The target is a DUF1795 domain-containing protein from Eubacterium.

Target sequence: MQKLLIGNAFDSFLLCEGEVDTSNTFAINGRINQKFYNADELEAIPDEFVYWRDIKHIFFEMIKGHKVPSKMKLVFALSKTKYSDILMKSQMAISESEIGGLYIHVMFEDNSLHIITGTSINTFTMDKTLDKYWDKTISNFLSEHFNCDLL

Starting binder sequence: SREEIRPNRDDVDPDAPEFVAPITPEARRRLLEAAADDPEARAFLLAMGLLFGPEVVIRRARR

The two are predicted to dock like this:
């Protein structure tokens, strides 16, 4: 398997929002500006947020320099194009349309890094099956890209 | 609502397991090697605190 590059780890995820505190506070709203596009272009865009791979260079410019940011917050989401694969593999009895979102919150503050998984389900349910599957999926993802059992 | 899915550190599910992944010296060395020829990767590692912090804590947001 090709060596995984850390700067590329989140390339397949969408960025919902980002914030970086250095000498200034910088923020990015990852939501696609629908008014920028015509109807045909919007139909070709499957997700409401930008891919990390397409916008990460702006974040790297914000943190350019050698001081560690005092705060960073990134909210990633799984592309809707991946929902069918998750449902097929997990054999859950919910439909793609019931998944409101699958999120990874990455929060760095006070010299501490926290990863917080999030799920949104459009129907009322007390069933935690999707939540548990998503937790495991993200845990495996992090182990693979940052430390295959080293993190 | 969109805002319900963006918890702060205090909105975690107390009944969900917490996973702690230490950043070992070997893991740090591998991350540095992966970023050796990639200034953007190194900047990202610095921003994430992965070069200096002892661990990553994984939690689940309250739904």
């Amino acid at each position: 398997m090709q060596k995984l590059l850390i700067g590329n780890a989140f390339d397949s995820f969408l960025l919902c929002e980002g914030e970086v505190d250095t000498s200034n506070t910088f923020a990015i709203n990852g939501r696609i500006n629908q008014k920028f596009y015509n109807a045909d272009e919007l139909e070709a865009i499957p997700d409401e947020f930008v891919y990390w791979r397409d916008i990460k260079h702006i974040f790297f410019e914000m943190i350019k320099g050698h001081k560690v940011p005092s705060k960073m917050k990134l909210v990633f989401a799984l592309s809707k194009t991946k929902y069918s694969d998750i449902l097929m593999k997990s054999q859950m009895a919910i439909s793609e349309s019931e998944i409101g979102g699958l999120y990874i919150h990455v929060m760095f503050e006070d010299n501490s890094l926290h990863i917080i998984t999030g799920t949104s389900i459009n129907t009322f349910t007390m069933d935690k099956t999707l939540d548990k599957y998503w937790d495991k999926t993200i845990s495996n993802f992090l182990s693979e890209h940052f430390n295959c059992d080293l993190l | 609502s969109r805002e319900e899915i963006r918890p702060n550190r205090d909105d975690v599910d107390p009944d969900a397991p917490e996973f702690v992944a230490p950043i070992t010296p070997e893991a740090r060395r591998r991350l540095l090697e992966a970023a050796a020829d990639d200034p953007e990767a190194r900047a990202f590692l610095l921003a994430m605190g992965l070069l200096f912090g002892p661990e990553v804590v994984i939690r689940r947001a309250r739904r």

Nothing here has been measured at the bench: the structures and the changes in binding are all computed predictions.

Round 1 makes the swap R2H in the starting binder, and predicted binding is essentially unchanged. Position 2 lies in the N-terminal loop, where neither arginine nor histidine keeps a steady contact with the target. The starting binder remains the template, the best design so far and the basis for the next round.

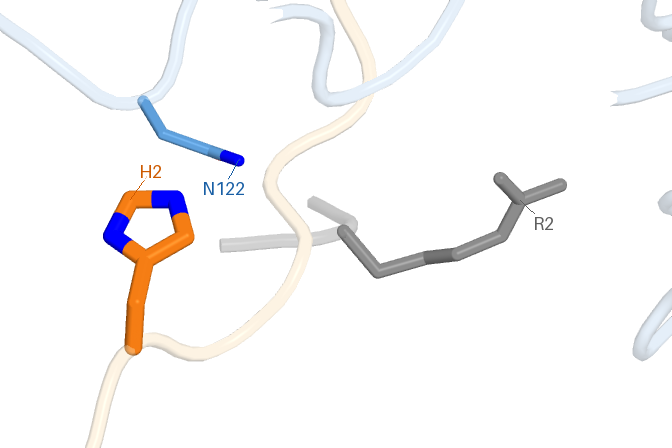
R2H near target N122, with the old binder overlaid on the new pose, the old side chain in gray, the new one in orange and the target in blue. Throughout, dashed lines are the polar contacts of just the one model drawn; only those that persist from model to model count as bonds in the text.

Round 2, V12L+L50F+R60F, gives a poorer predicted binder. In the template, loop residue V12 grazes target I116, loop residue L50 rests against target L113 and F146, and R60 in the second strand forms a salt bridge with target D135. The variant cannot be placed reliably on the target and is dropped. Losing a positive charge beside target D131 and D135 is a plausible cause, although either of the other swaps could contribute.

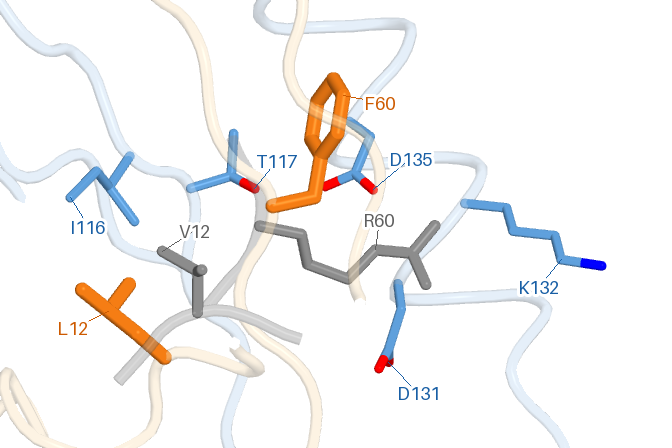
R60F and V12L, with target I116, T117, D131, K132 and D135.

In round 3, R2I is predicted to be neutral. Isoleucine settles against target E17 and N29, whereas arginine has no lasting partner, and binder R9 and L46 pick up contacts with target H114 and V68, respectively. The extra contacts bring no clear computed gain, so the template keeps R2.

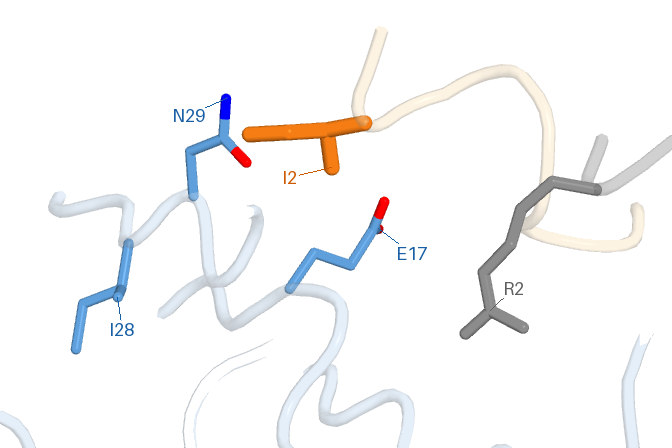
R2I with target E17, I28 and N29, the old binder overlaid on the new pose.

Round 4 combines I5V+L50W+E55H and leaves predicted binding about the same. Binder V5 keeps the loop's contact with target Y103 and adds a backbone hydrogen bond to target H105. W50 covers target L113 and F146, as leucine does, and extends to target C148, while binder M48 loses touch with target L113. In the second strand, H55 gives up the glutamate's marginal contact with target L113. Position 50 appears to have room for a large aromatic, at least in this combination, but the template stays as it is.

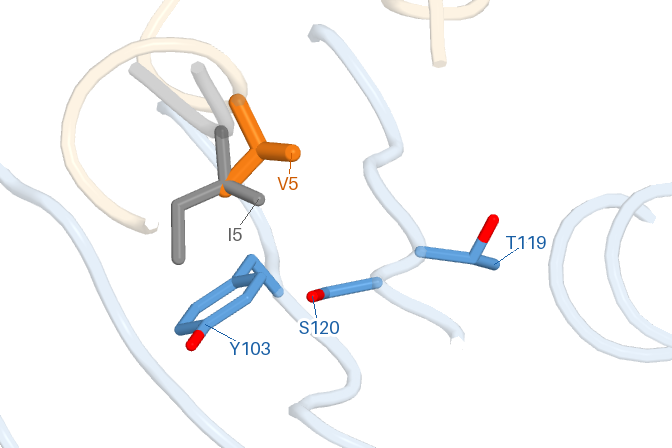
I5V with target Y103, T119 and S120.

With E40V in round 5, the modelled interaction gets weaker. Binder E40, in the second helix, lies against target F60, and the valine variant has no dependable bound arrangement. A nonpolar residue might seem suited to an aromatic neighbor, but valine is short, branched near the backbone and a poorer helix former, any of which may count against it here. E40 stays.

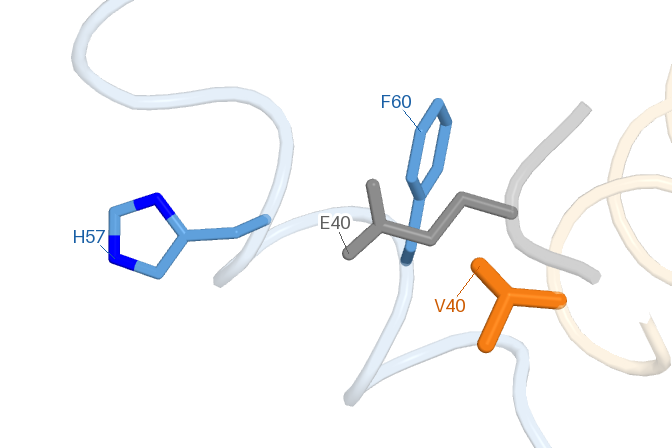
E40V beside target H57 and F60.

Round 6 tests F44L+L45F+R59A, and the set is predicted to be neutral. In the second helix, binder F44 touches target I6, F10, W52 and F60; the smaller leucine retains only F60. Binder F45 meets target I6 just as L45 does. In the second strand, A59 preserves the backbone pairing with target I115 and T117, which needs no long side chain, but loses a further hydrogen bond to T117. The binder also shifts, shedding contacts with target Y103, F146 and V68. Gains and losses among the swaps may cancel, and none is carried forward.

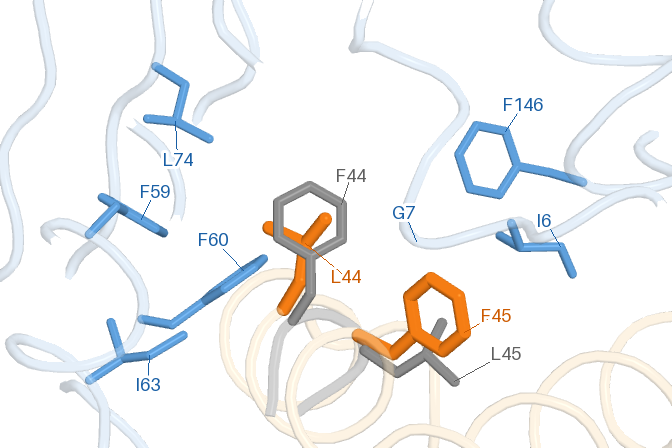
F44L and L45F among target I6, G7, F59, F60, I63, L74 and F146.

R60D, in round 7, is computed to be unfavorable. Binder R60 sits against target D131 and D135 and pairs its charge with the latter. With aspartate there, the binder's placement becomes uncertain, probably because an attraction to this acidic patch turns into repulsion. That reading also fits round 2, where the arginine is likewise removed. The template retains R60.

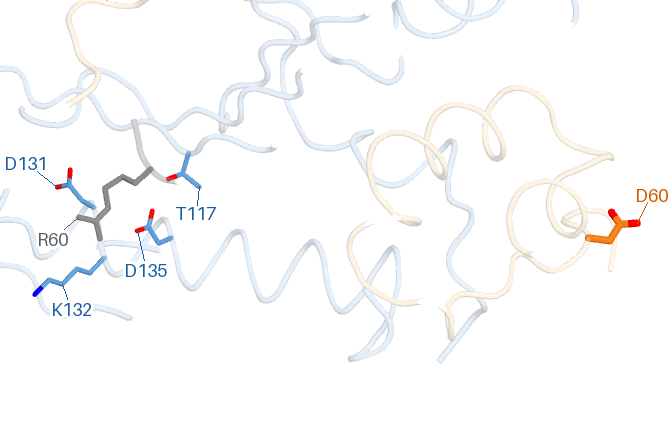
R60D with target T117, D131, K132 and D135, the variant overlaid on the earlier design's pose.

Round 8 introduces V56F, and predicted binding is reduced. Binder V56 nestles against target L113 and I115, where the second strand pairs with a target strand. No reliable complex emerges with phenylalanine. The ring may be too bulky to let the two backbones stay together, and the swap is discarded.

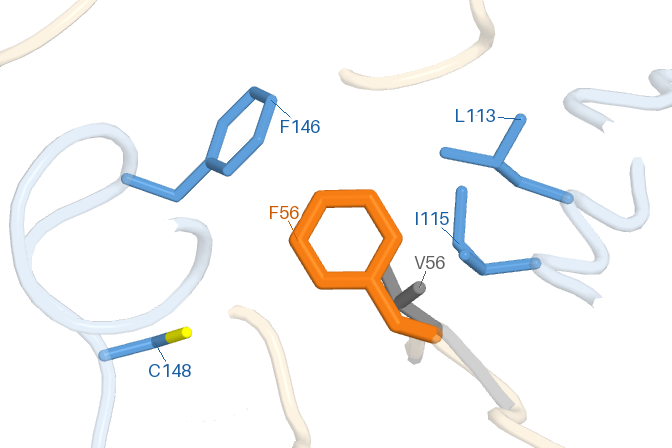
V56F with target L113, I115, F146 and C148.

The round 9 swap, P22D, is predicted to be deleterious. Binder P22 belongs to the first strand and has no persistent target contact, yet the variant lacks a well-defined binding position. The contacts do not explain this. An effect on the binder's fold, or an unwelcome negative charge near target D149, is possible. Proline is kept.

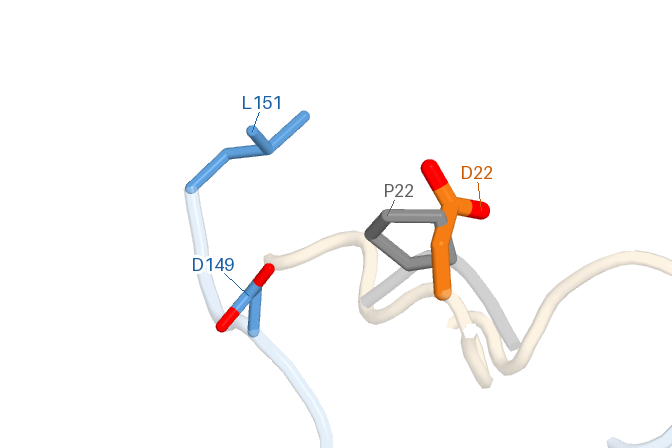
P22D with target D149 and L151.

In round 10, F44E yields a poorer predicted binder. The template's phenylalanine sits among target I6, F10, W52 and F60, while the glutamate variant cannot be positioned with confidence. The likely reason is the cost of pulling a charged group out of water onto a nonpolar patch, a cost that the leucine of round 6 avoids. The template is unchanged.

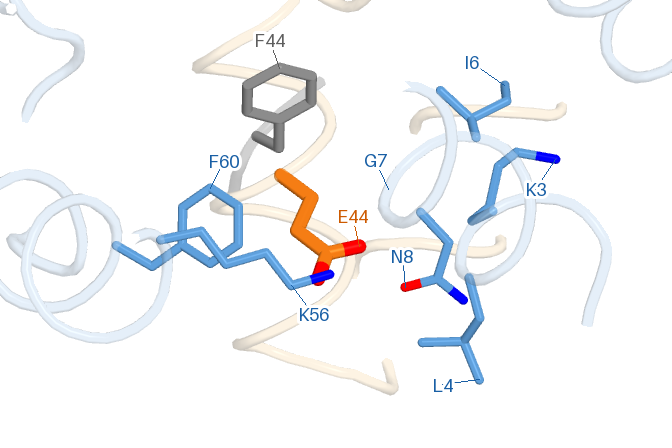
F44E with target K3, L4, I6, G7, N8, K56 and F60.

Round 11 makes A47L, and the modelled interaction gets much stronger. From the second helix, alanine reaches only target I63, whereas leucine also meets target V20, W52 and M72. It appears to fill a hydrophobic pocket that a methyl group leaves mostly empty. Elsewhere, salt bridges form from binder D13 to target K128 and from binder E40 to target K56. Binder A43 moves from target I63 to F60, and binder I5 and F44 release target Y103 and W52, respectively. This variant becomes the template.

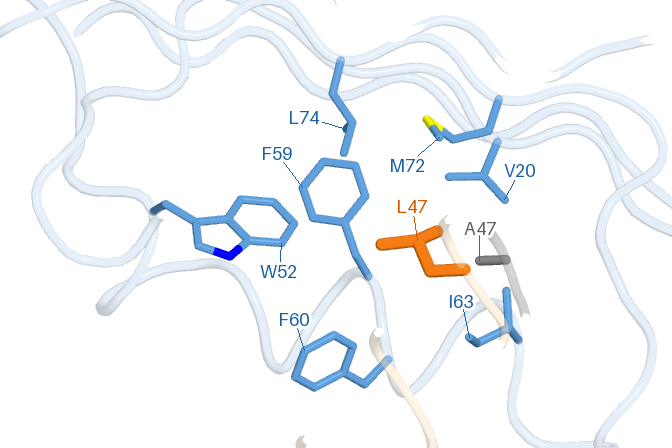
A47L among target V20, W52, F59, F60, I63, M72 and L74.

Round 12 adds V12F+P54Q+R63F, and predicted binding is improved. All three positions are in binder loops. F12 offers a larger surface to target I116, which valine also touches. Q54 stays against target N111 and adds a backbone hydrogen bond with it, while neighboring binder E55 gains a hydrogen bond to target S112. At the C-terminus, R63 gives up its salt bridge with target D131 and its hydrogen bonds to the backbone of target T125 and D127. F63 instead lies against target Y103, H105 and G118 and pairs its backbone with target T119. This round alone cannot apportion the gain, and all three swaps enter the template.

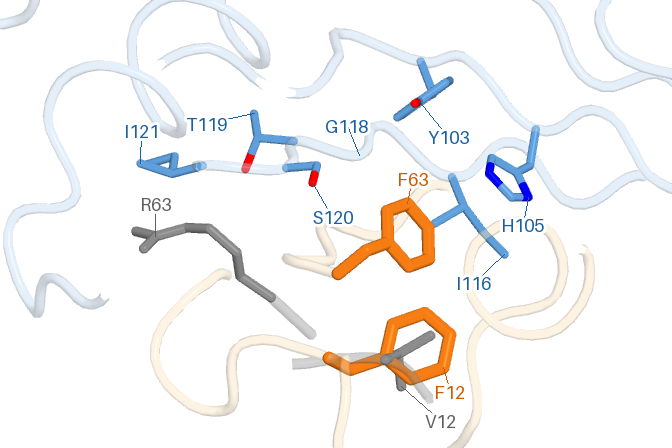
R63F and V12F, with target Y103, H105, I116 and G118 through I121.

A61Y, the swap in round 13, is computed to be unfavorable. Just past the second strand, binder A61 makes backbone hydrogen bonds with target T117 and T119. Tyrosine adds side-chain contact with target I116 but keeps only the T117 bond. Nearby, binder R59 and R62 each lose a hydrogen bond, and the salt bridge from binder D13 to target K128 disappears. The large ring seems to disturb the close fit of this segment, and the template keeps alanine.

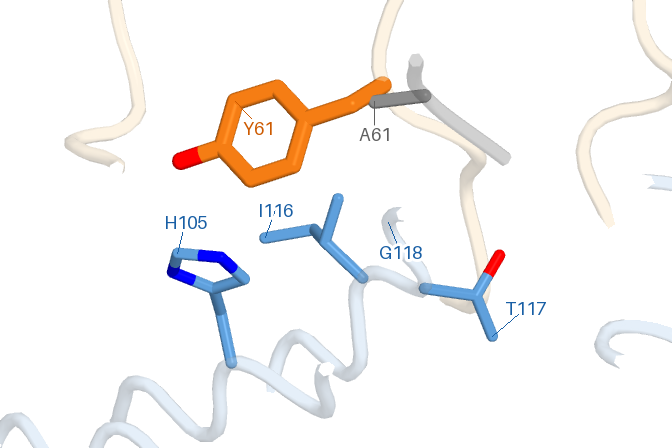
A61Y with target H105, I116, T117 and G118.

Round 14 applies F63R, a return to the starting residue, and the result is a better predicted binder. The ring's contacts with target Y103, H105 and G118 go, as does the backbone pairing with target T119. Arginine lies along target I121 and K128, restores the salt bridge with target D131, and takes over from binder R62 in bonding to the backbone of target T125 and D127. Its charged, hydrogen-donating tip probably suits this polar site. R63 joins the template. By implication, the gain in round 12 comes from V12F, P54Q or both, in spite of R63F.

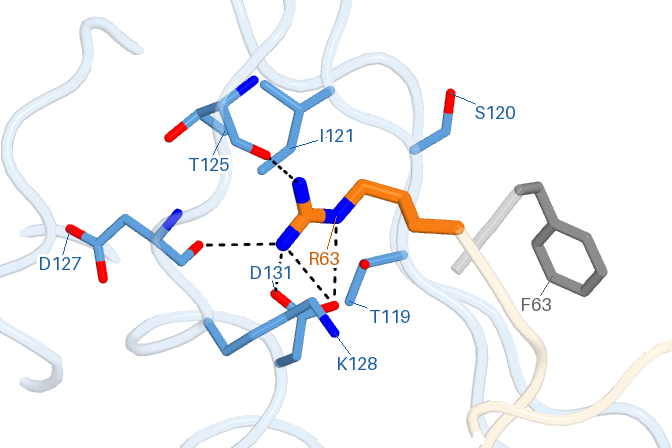
F63R with target T119, S120, I121, T125, D127, K128 and D131.

With Q54L in round 15, predicted binding is sharply reduced. Leucine keeps both the contact and the backbone hydrogen bond with target N111, so the local contacts do not account for the drop. Farther away the changes are mixed: binder L31 and L46 lose target F146 and P69, for example, while binder F44 and L47 gain target W52 and L74. A polar side chain may better suit the loop leading into the second strand. Q54 remains in the template.

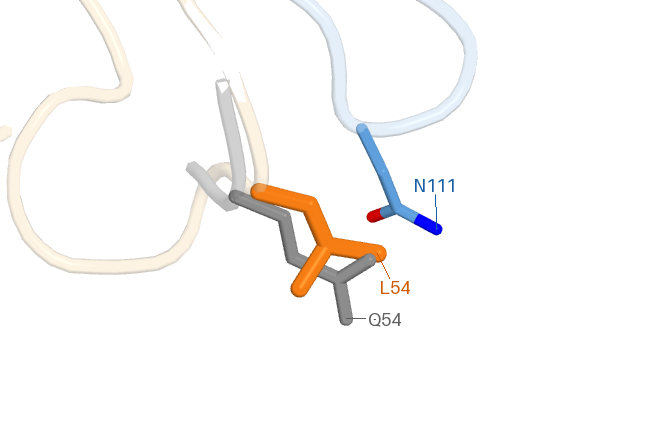
Q54L beside target N111.

Round 16 tries F44E on the current template, where it is predicted to be strongly deleterious. Here binder F44 contacts target I6, G7, F10, F60 and F146. Glutamate holds on to target G7 and F60 and makes a hydrogen bond to the G7 backbone, but loses the rest. Neither that bond nor a new salt bridge from binder E40 to target K56 seems to repay the lost hydrophobic burial. As in round 10, the swap is not kept.

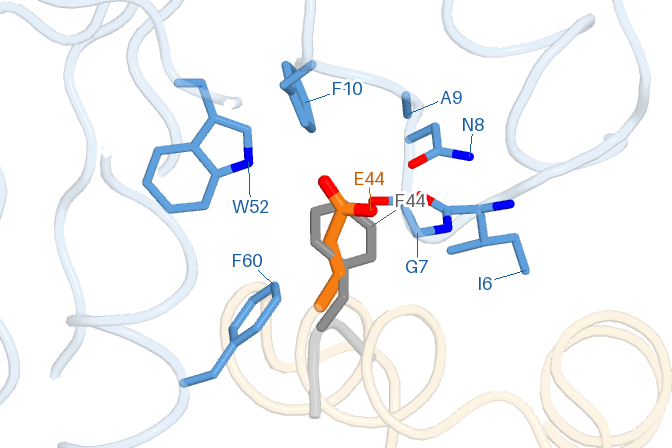
F44E with target I6 through F10, W52 and F60.

The best design overall is the template from round 14. It carries V12F+A47L+P54Q relative to the start and is a far better predicted binder, with a confidently modelled interface.

Final binder sequence: SREEIRPNRDDFDPDAPEFVAPITPEARRRLLEAAADDPEARAFLLLMGLLFGQEVVIRRARR

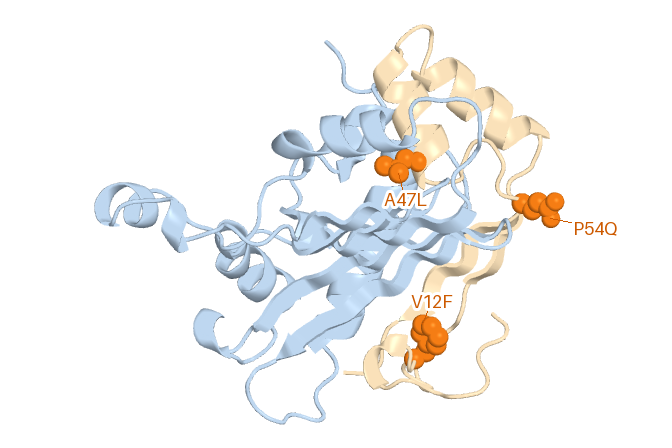
The final complex, with the target in pale blue, the binder in pale orange and the side chains that differ from the start as orange spheres.

The predictions favor a binder that covers the target's hydrophobic patch with a helix and pairs a strand with target L113 to T117. On the helix, leucine is much preferred to alanine at binder position 47, reaching target W52, I63 and M72. Position 44 calls for a large nonpolar side chain, such as phenylalanine, against target I6, F10 and F60. Along the strand, binder positions 55, 57, 59 and 61 supply backbone hydrogen bonds, and compact residues fare best at 56 and 61, where valine and alanine outdo the aromatics tried. Arginines at binder positions 60 and 63 match target D135 and D131. Binder F12 and Q54 are favored as a pair, though their separate shares are unresolved. The modelled results argue against acidic residues at binder positions 22, 44 and 60, valine at 40, leucine at 54, and aromatic rings at 56, 61 and 63.